# Recognition of a helix and strand edge on a Streptomyces ATPase domain

A site that mixes hydrocarbon with charge poses a problem of compromise: a partner must cover the nonpolar groups without stranding the polar ones away from water. The target here, a histidine kinase/HSP90-like ATPase domain-containing protein from Streptomyces, presented such a site, in which a helix bearing leucines, glutamates and arginines lay beside the edge of a strand.

Target sequence: MLLRTEFDAGGLPLLRSLVEEVGLRTGLAGAVRGALVQAVAEIAADAVEHGSGAGTVGIRSLDGALCCEVTEHGPGATAERSAGLGPRLAEALVTAPGAGGGRVRVHGTARGTSTTLSVPLPASATAPPATAPPAR

The starting design was a 68-residue minibinder with four strands and two helices.

Starting sequence: MEKIVEKKLKKLGKKFYKQKVYFQDPDGKDMYVEAYYSEEKNLVLLVFKDEKGKLLEYREYNIKELLQ

The predicted pose of the binder on its target:
């Protein structure tokens, strides 16, 4: 588990910063990292605005991908949760050209809504230093 | 680095969110982030520490820059 943290409306900027750090430390290319950060932010903001108002983010690496799970807590989170745009925006972000070919899924349970997304990790050697020019 | 972090913490003022977050480096090393957020100052400060509380590094974000 690379990151596990709770969030609420007041903590969304902390969450964005923590996801950014996971992306940097795992060597995600800038476009993939940006897509990941924004996608998680959209899902979390959706949980705050249209869901229970709080939740948990867990990030792990699995089978060559970063897998993020955003879980919102709440009673009866299944049926009447409004159709927020967060998961749709997150899917658009991680499936966009240049974003690495990610995936998003939403799963409702009796205990709450779980949204999972993944982006591929770089399969090659360590990413070049941030100050290095592009490979020539 | 510890004195710089102390200065950064003073800049947050008295009204801020504080959270201790589990974080693991991709190499499997456990660490903790003492995360601070001041809505008034538009600042996030992440202070990375090892399991024994040794300061490893810090990161500072301006909220307006994060939204870009």
């Amino acid at each position: 588990m690379l990151l596990r943290t709770e969030f609420d409306a007041g903590g969304l900027p902390l969450l964005r910063s923590l996801v950014e750090e996971v992306g940097l430390r795992t060597g995600l290319a800038g476009a993939v990292r940006g897509a990941l950060v924004q996608a998680v932010a959209e899902i979390a903001a959706d949980a705050v605005e249209h869901g229970s108002g709080a939740g948990t983010v867990g990030i792990r690496s699995l089978d060559g991908a970063l897998c993020c799970e955003v879980t919102e807590h709440g009673p009866g989170a299944t049926a009447e949760r409004s159709a927020g745009l967060g998961p749709r925006l997150a899917e658009a972000l991680v499936t966009a050209p240049g974003a690495g070919g990610g995936r998003v899924r939403v799963h409702g349970t009796a205990r709450g809504t779980s949204t999972t997304l993944s982006v591929p990790l770089p399969a090659s050697a360590t990413a070049p230093p941030a100050t290095a020019p592009p490979a020539r | 680095m510890e004195k710089i972090v102390e200065k950064k913490l003073k800049k947050l003022g008295k009204k801020f969110y504080k959270q201790k977050v589990y974080f693991q480096d991709p190499d499997g090393k456990d660490m903790y982030v003492e995360a601070y957020y001041s809505e008034e100052k538009n600042l996030v400060l992440l202070v990375f520490k090892d399991e024994k509380g040794k300061l490893l590094e810090y990161r500072e974000y301006n909220i307006k820059e994060l939204l870009q």

All structures and outcomes below came from a structural model, so they are plausible predictions that no measurement has verified. Each candidate was made from, and compared with, the incumbent, the best design up to that point. Residues belong to the binder unless identified as the target's.

## D25I + Y61F

With D25I + Y61F, predicted affinity fell sharply. D25, on the first strand, had formed a salt bridge with target R25, while Y61, on the fourth, had lain against target S17 and E20 and hydrogen-bonded to target E21. Both substitutions removed polar groups, but the model could not place this candidate reliably, leaving the cause unresolved.

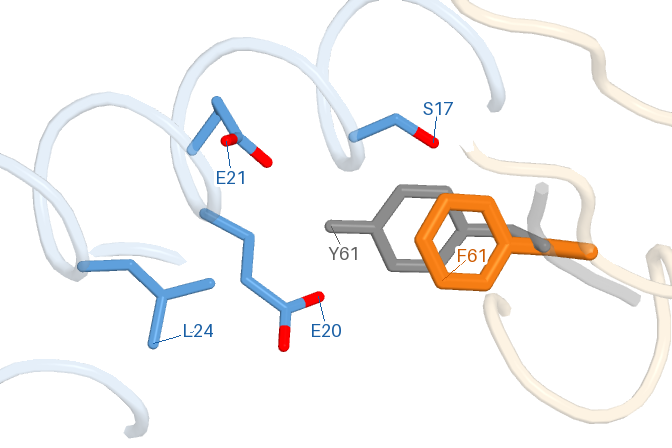
Y61F near target S17, E20, E21 and L24, with the old side chain in gray, the new in orange and target residues in blue. Each close-up shows one of several predicted models, with close polar atoms joined by dashes; only those that persist from model to model count as bonds in the text.

## R59T + Y61H

The candidate carrying R59T + Y61H scored about level with the incumbent and was set aside. On the fourth strand, threonine replaced the salt bridge from R59 to target E21 with a hydrogen bond, and histidine reproduced the tyrosine's contacts. The backbone hydrogen bond from L66 to target R16 disappeared. Neutral polar partners apparently sufficed for the target glutamate.

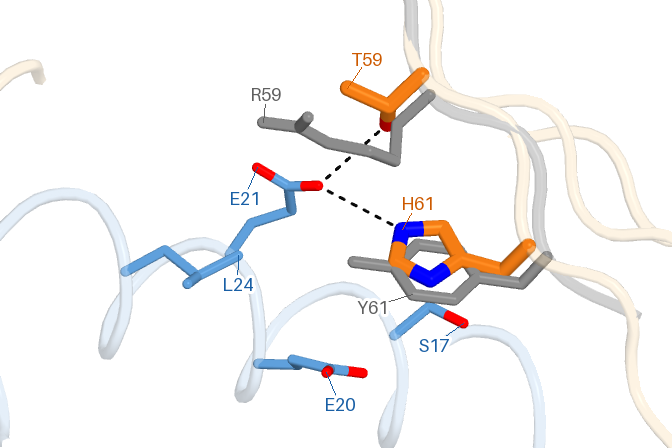
R59T and Y61H beside target S17, E20 and E21.

## F23Y

F23Y made the design less likely to bind, by the model. This first-strand phenylalanine had rested against target E21, V22 and R25, and tyrosine kept only the latter two. The added hydroxyl, which is costly to bury without a partner, may have disturbed the ring's fit against the helix.

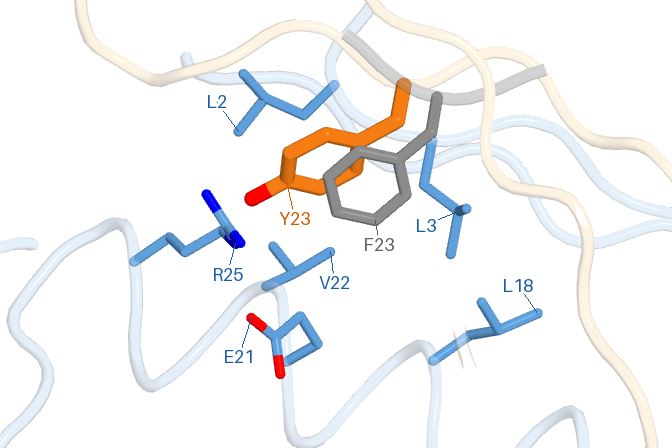
F23Y among target L3, L18, E21, V22 and R25.

## D25Y + L66W

Predicted affinity hardly moved with D25Y + L66W, and the incumbent stayed. Y25 met target R25 through a hydrogen bond and close contact in place of the salt bridge, while P26 lost touch with that arginine. In the second helix, W66 lay across target P13, R16 and S17 but gave up the backbone hydrogen bond. The gains and losses may have cancelled.

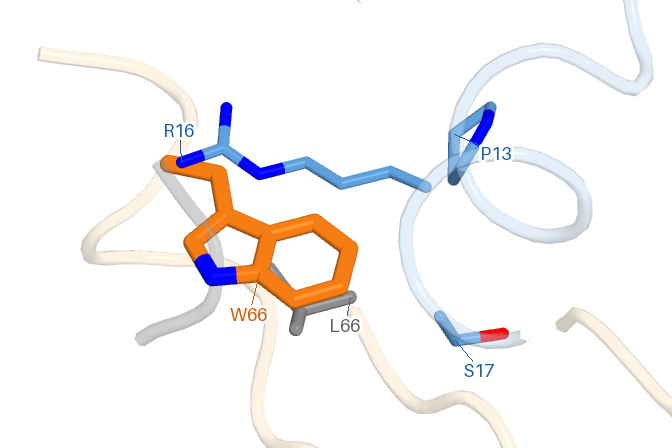
L66W with target P13, R16 and S17.

## Q19H

Q19H scored below the incumbent. From the first strand, glutamine had hydrogen-bonded to both target T5 and the backbone of target E6, whereas histidine held only the former. Nearby, Y17 shifted from target G10 to target L14. A rigid ring probably matched the strand's polar groups less well than a flexible side chain.

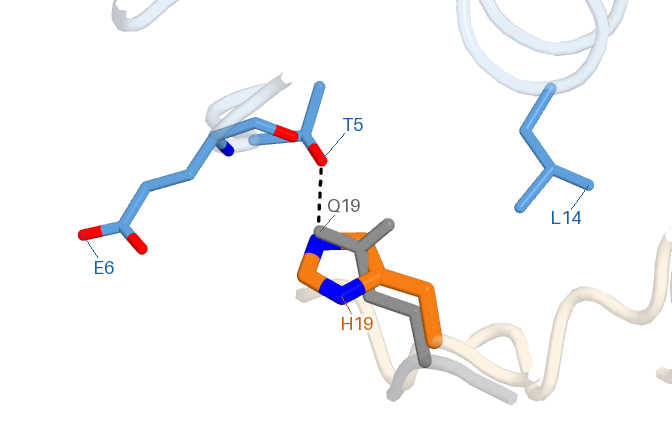
Q19H next to target T5, E6 and L14.

## Y36V + Y61N

By the model, Y36V + Y61N left binding about as likely as before, and the pair was not adopted. Position 36, on the second strand, only grazed target L14 with either side chain. N61 hydrogen-bonded to target S17 but no longer reached target E20 or E21, and L66 lost its backbone bond to target R16. A ring at position 61 seemed dispensable in this setting.

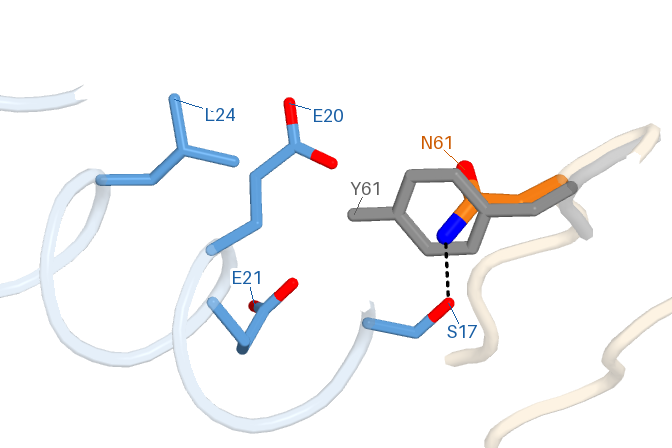
Y61N alongside target S17, E20 and E21.

## V44D + L46Y

The substitutions V44D + L46Y scored far below the incumbent. On the third strand, V44 had touched target P13 and L14, and L46 had covered target S17, L18 and E21. No dependable arrangement of the new complex emerged. A charge beside nonpolar groups and a bulky ring against the helix were both plausible faults, but their effects could not be separated.

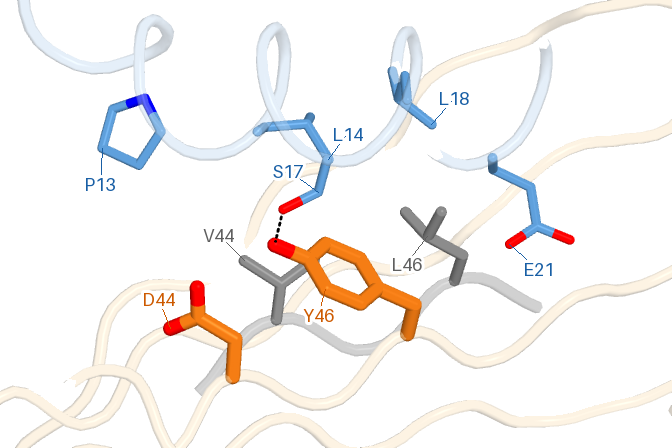
V44D and L46Y with target P13, L14, S17, L18 and E21.

## P26Y + L46I

Predicted affinity fell with P26Y + L46I. The loop proline had sat against target R25 and T26; tyrosine kept the threonine and reached target A125 and P129, near the end of that chain. I46 retained only target S17 of the leucine's partners. Isoleucine, branched closer to the backbone, may have covered the helix poorly, although the loop substitution could also have been responsible.

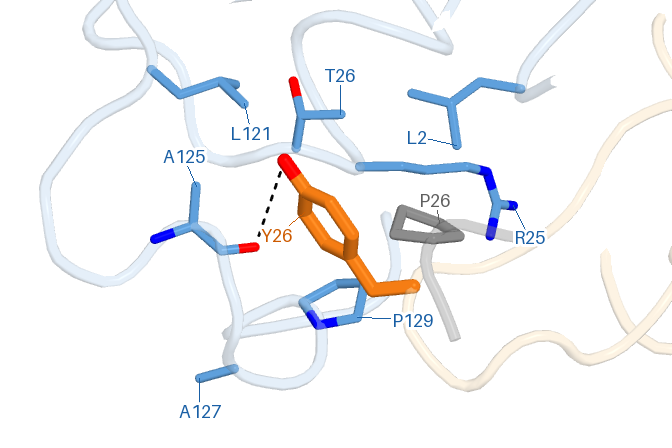
P26Y near target R25, T26, A125 and P129.

## L12F + Y61R

L12F + Y61R scored much the same as the incumbent, which remained in place. Position 12, in the first helix, made no lasting contact with the target in either form. R61 exchanged the tyrosine's contacts for a salt bridge with target E20, and the backbone bond from L66 to target R16 was lost. Exposed ion pairs compete with water, which may explain the lack of a net gain.

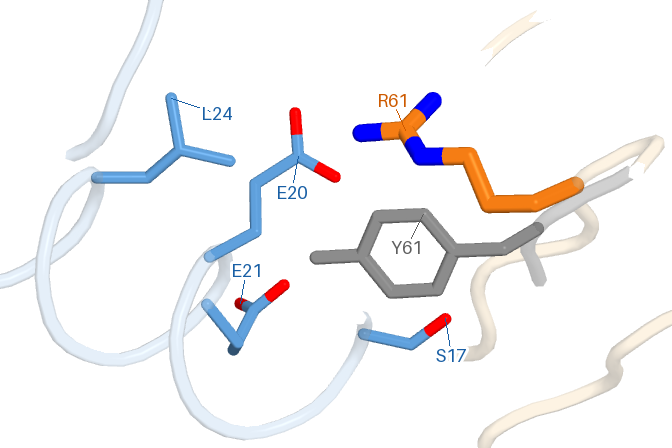
Y61R beside target S17, E20 and E21.

## L66H

L66H left predicted affinity essentially unchanged and was not kept. The backbone hydrogen bond to target R16 vanished, and histidine found no consistent partner. Elsewhere, Y17 gained a hydrogen bond to target D8 and contacts with target G11 and L14. Either those gains compensated, or position 66 had contributed little.

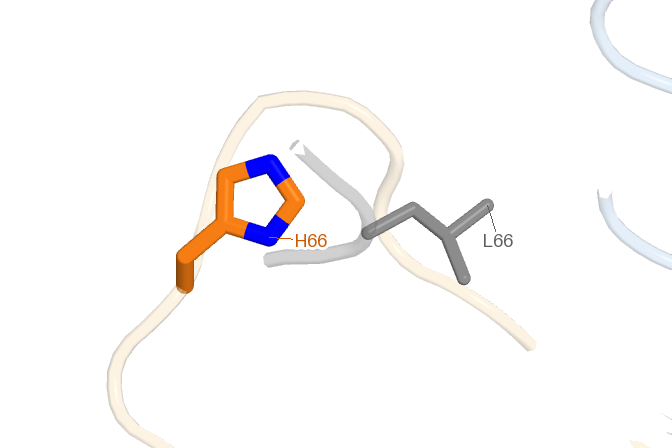
L66H, with the old binder laid onto the new pose and no target residue near enough to draw.

## Y37L

With Y37L, predicted affinity rose, and the candidate became the incumbent. Leucine at this second-strand position touched target P13 and L14, just as tyrosine had. Y17 also acquired a hydrogen bond to target D8 and contacts with target G11 and L14, but the same gains had accompanied L66H without benefit. The contacts alone therefore did not explain the result; a smaller, wholly nonpolar side chain perhaps fitted the proline and leucine patch more comfortably.

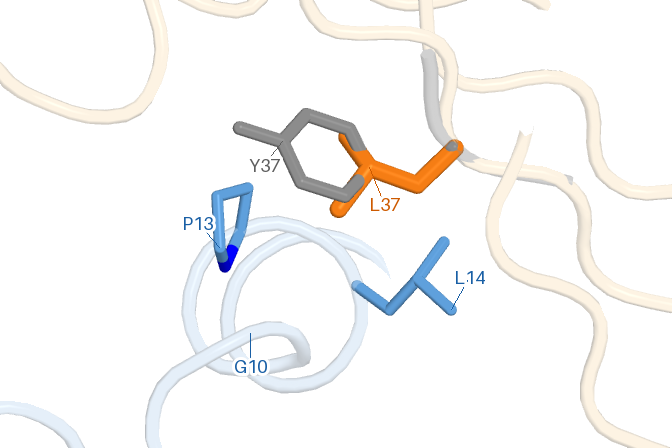
Y37L with target G10, P13 and L14.

## F48R + Y61F

Adding F48R + Y61F made binding much less likely, by the model. F48, on the third strand, had lain against target E21 and R25, and Y61 had hydrogen-bonded to that glutamate. The new complex was too uncertain to interpret. Arginine may have brought a like charge too close to target R25, while phenylalanine at position 61 lacked the bonding hydroxyl.

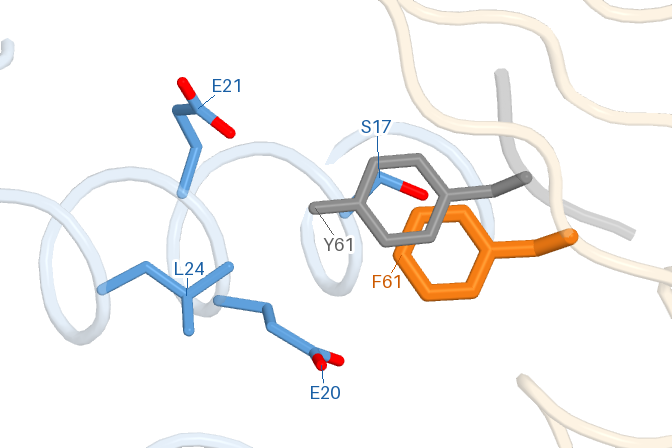
Y61F near target S17, E20, E21 and L24.

## V21A + L46N

V21A + L46N scored roughly even with the incumbent and did not replace it. On the first strand, A21 kept the valine's contact with target T5 but lost target L18. N46 traded the leucine's broad coverage of the helix for a hydrogen bond to target S17. In addition, D25 lost its salt bridge, and E57 approached the like-charged target E21. These mostly unfavorable changes did not account for the level outcome.

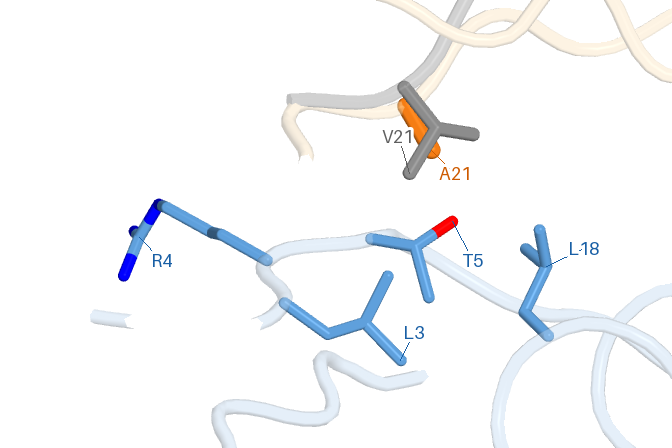
V21A among target L3, R4, T5 and L18.

## V44W

Predicted affinity dropped steeply with V44W. In the incumbent, valine had only brushed target P13 and S17, yet with tryptophan the model found no trustworthy placement for the binder. Light contact evidently did not imply spare room: the large indole probably kept the sheet from settling against the target helix.

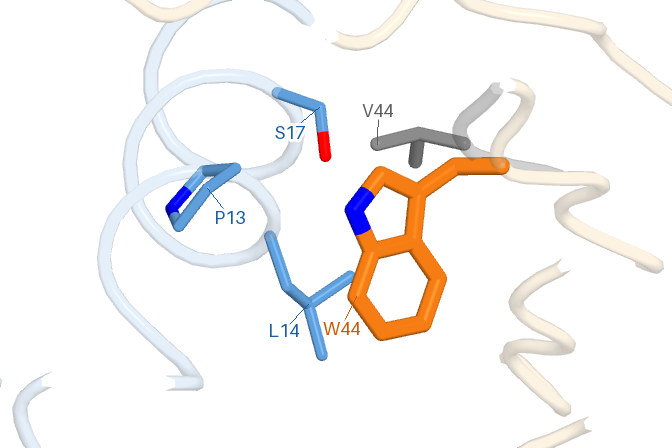
V44W next to target P13, L14 and S17.

## Q19K + Y61F

The Q19K + Y61F candidate was less likely to bind, by the model. Lysine preserved the hydrogen bonds to target T5 and E6 and added contact with target L14. F61 stayed against target S17 and E20 but lost target E21, which now lay close to the acidic E57. Y17 lost its bond to target D8, and Y22 lost both its contact with target M1 and its backbone pairing with target R4. Either substitution could have caused this wider loosening.

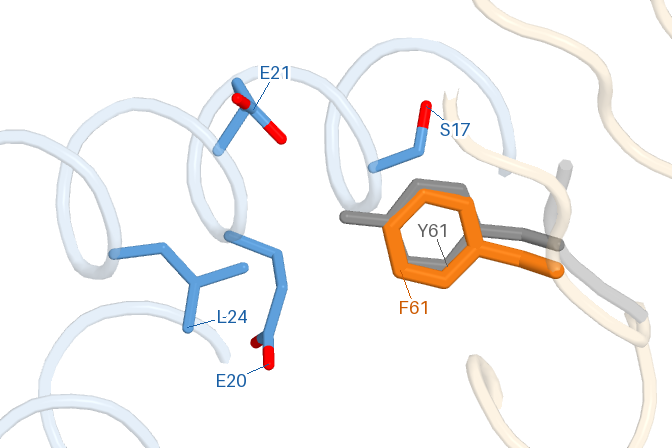
Y61F alongside target S17, E20 and E21.

## Y17W + L67F

Together, Y17W + L67F scored below the incumbent. On the first strand, tryptophan retained target G11 and L14 but gave up target G10 and the hydrogen bond to target D8. In the second helix, position 67 moved from target R16 to target L12 and P13. Y22 again lost its backbone pairing with target R4. The added aromatic surface seemingly did not repay the lost polar interactions.

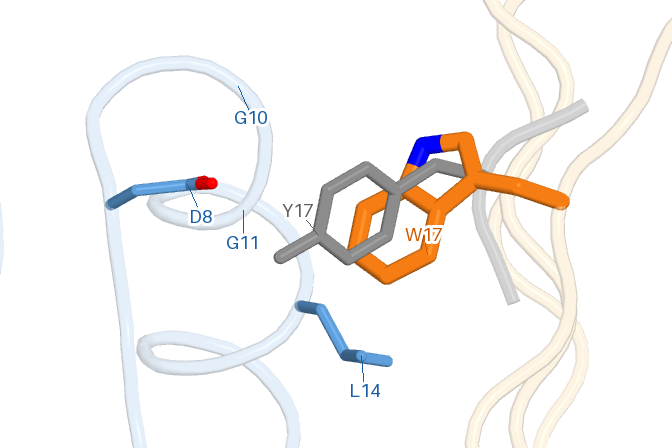
Y17W beside target D8, G10, G11 and L14.

## Y17R + F23M

Y17R + F23M made the design more likely to bind, by the model, and both substitutions joined Y37L in the incumbent. Where tyrosine had hydrogen-bonded to target D8, arginine formed a salt bridge, and it also bonded to the backbone of target G10. M23 kept the phenylalanine's contacts with target L3, E21 and V22, while M31 took over its contact with target R25. Charge complementarity at the target loop and a pliable nonpolar chain against the helix may both have helped, though neither was tested alone.

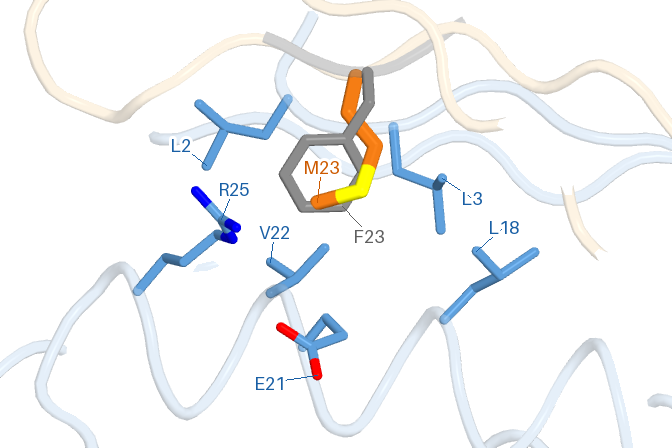
F23M among target L3, L18, E21, V22 and R25.

## L46Q

L46Q lowered predicted affinity. Leucine had spanned target S17, L18 and E21, whereas glutamine engaged only the serine, hydrogen-bonding to its side chain and backbone. Y61 lost its hold on target E20 and E21, and E57 drew near the latter's negative charge. The new bonds apparently did not make up for this disruption along the helix.

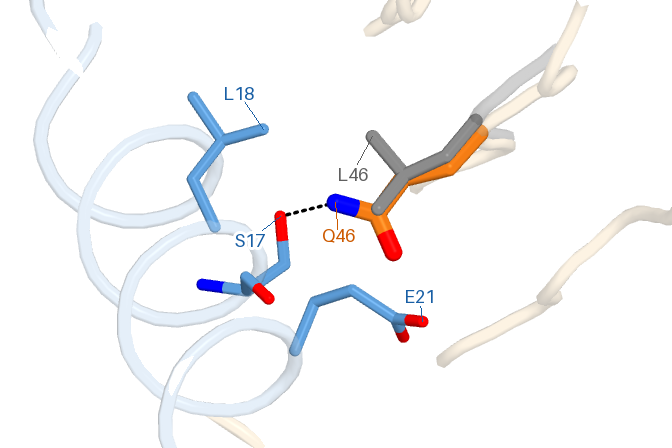
L46Q with target S17, L18 and E21.

## V21A + L67M

The candidate with V21A + L67M scored above the incumbent and replaced it. This time, with leucine present at position 46, alanine maintained the valine's contacts with both target T5 and L18. M67 kept target R16 and extended to target P13, and Q19 gained contact with target L14. The longer reach of methionine or a closer approach allowed by alanine could have supplied the gain.

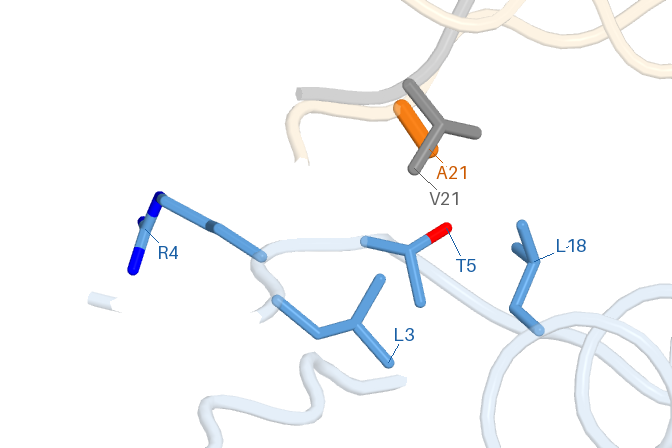
V21A near target L3, R4, T5 and L18.

## The final design

The best design overall carried Y17R + V21A + F23M + Y37L + L67M. It scored far above the starting design, and its interface was predicted with confidence.

Final sequence: MEKIVEKKLKKLGKKFRKQKAYMQDPDGKDMYVEAYLSEEKNLVLLVFKDEKGKLLEYREYNIKELMQ

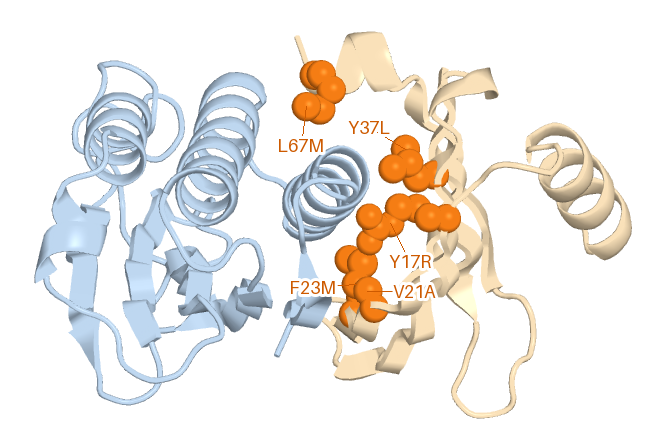
The whole final complex, with the target in pale blue, the binder in pale orange and the side chains that differ from the start as orange spheres.

## What the target asked of a binder

The predictions favored a sheet that paired with the target's strand and laid nonpolar side chains of moderate size over its helix. The backbones of Y22 and Q24 bonded to target R4 and L2, supported by a flexible polar glutamine at position 19. Leucine was preferred to tyrosine at position 37, where it covered target P13 and L14 along with A35 and the small V44. L46 spanned the middle of the helix, and no candidate that replaced it scored higher. Arginine at 17, facing target D8, alanine at 21, and methionines at 23 and 67 were also favored, although only as members of pairs.

Around the charged target residues E21 and R25, the final model kept F48 as a nonpolar cover, with E57, R59 and Y61 as polar partners. Position 61 tolerated several side chains capable of hydrogen bonding, and position 66 was also permissive.

The predictions argued against tryptophan at 44, glutamine at 46, histidine at 19 and tyrosine at 23. With less certainty, because other substitutions accompanied them, they also disfavored a charge at 44 or 48 and phenylalanine at 61.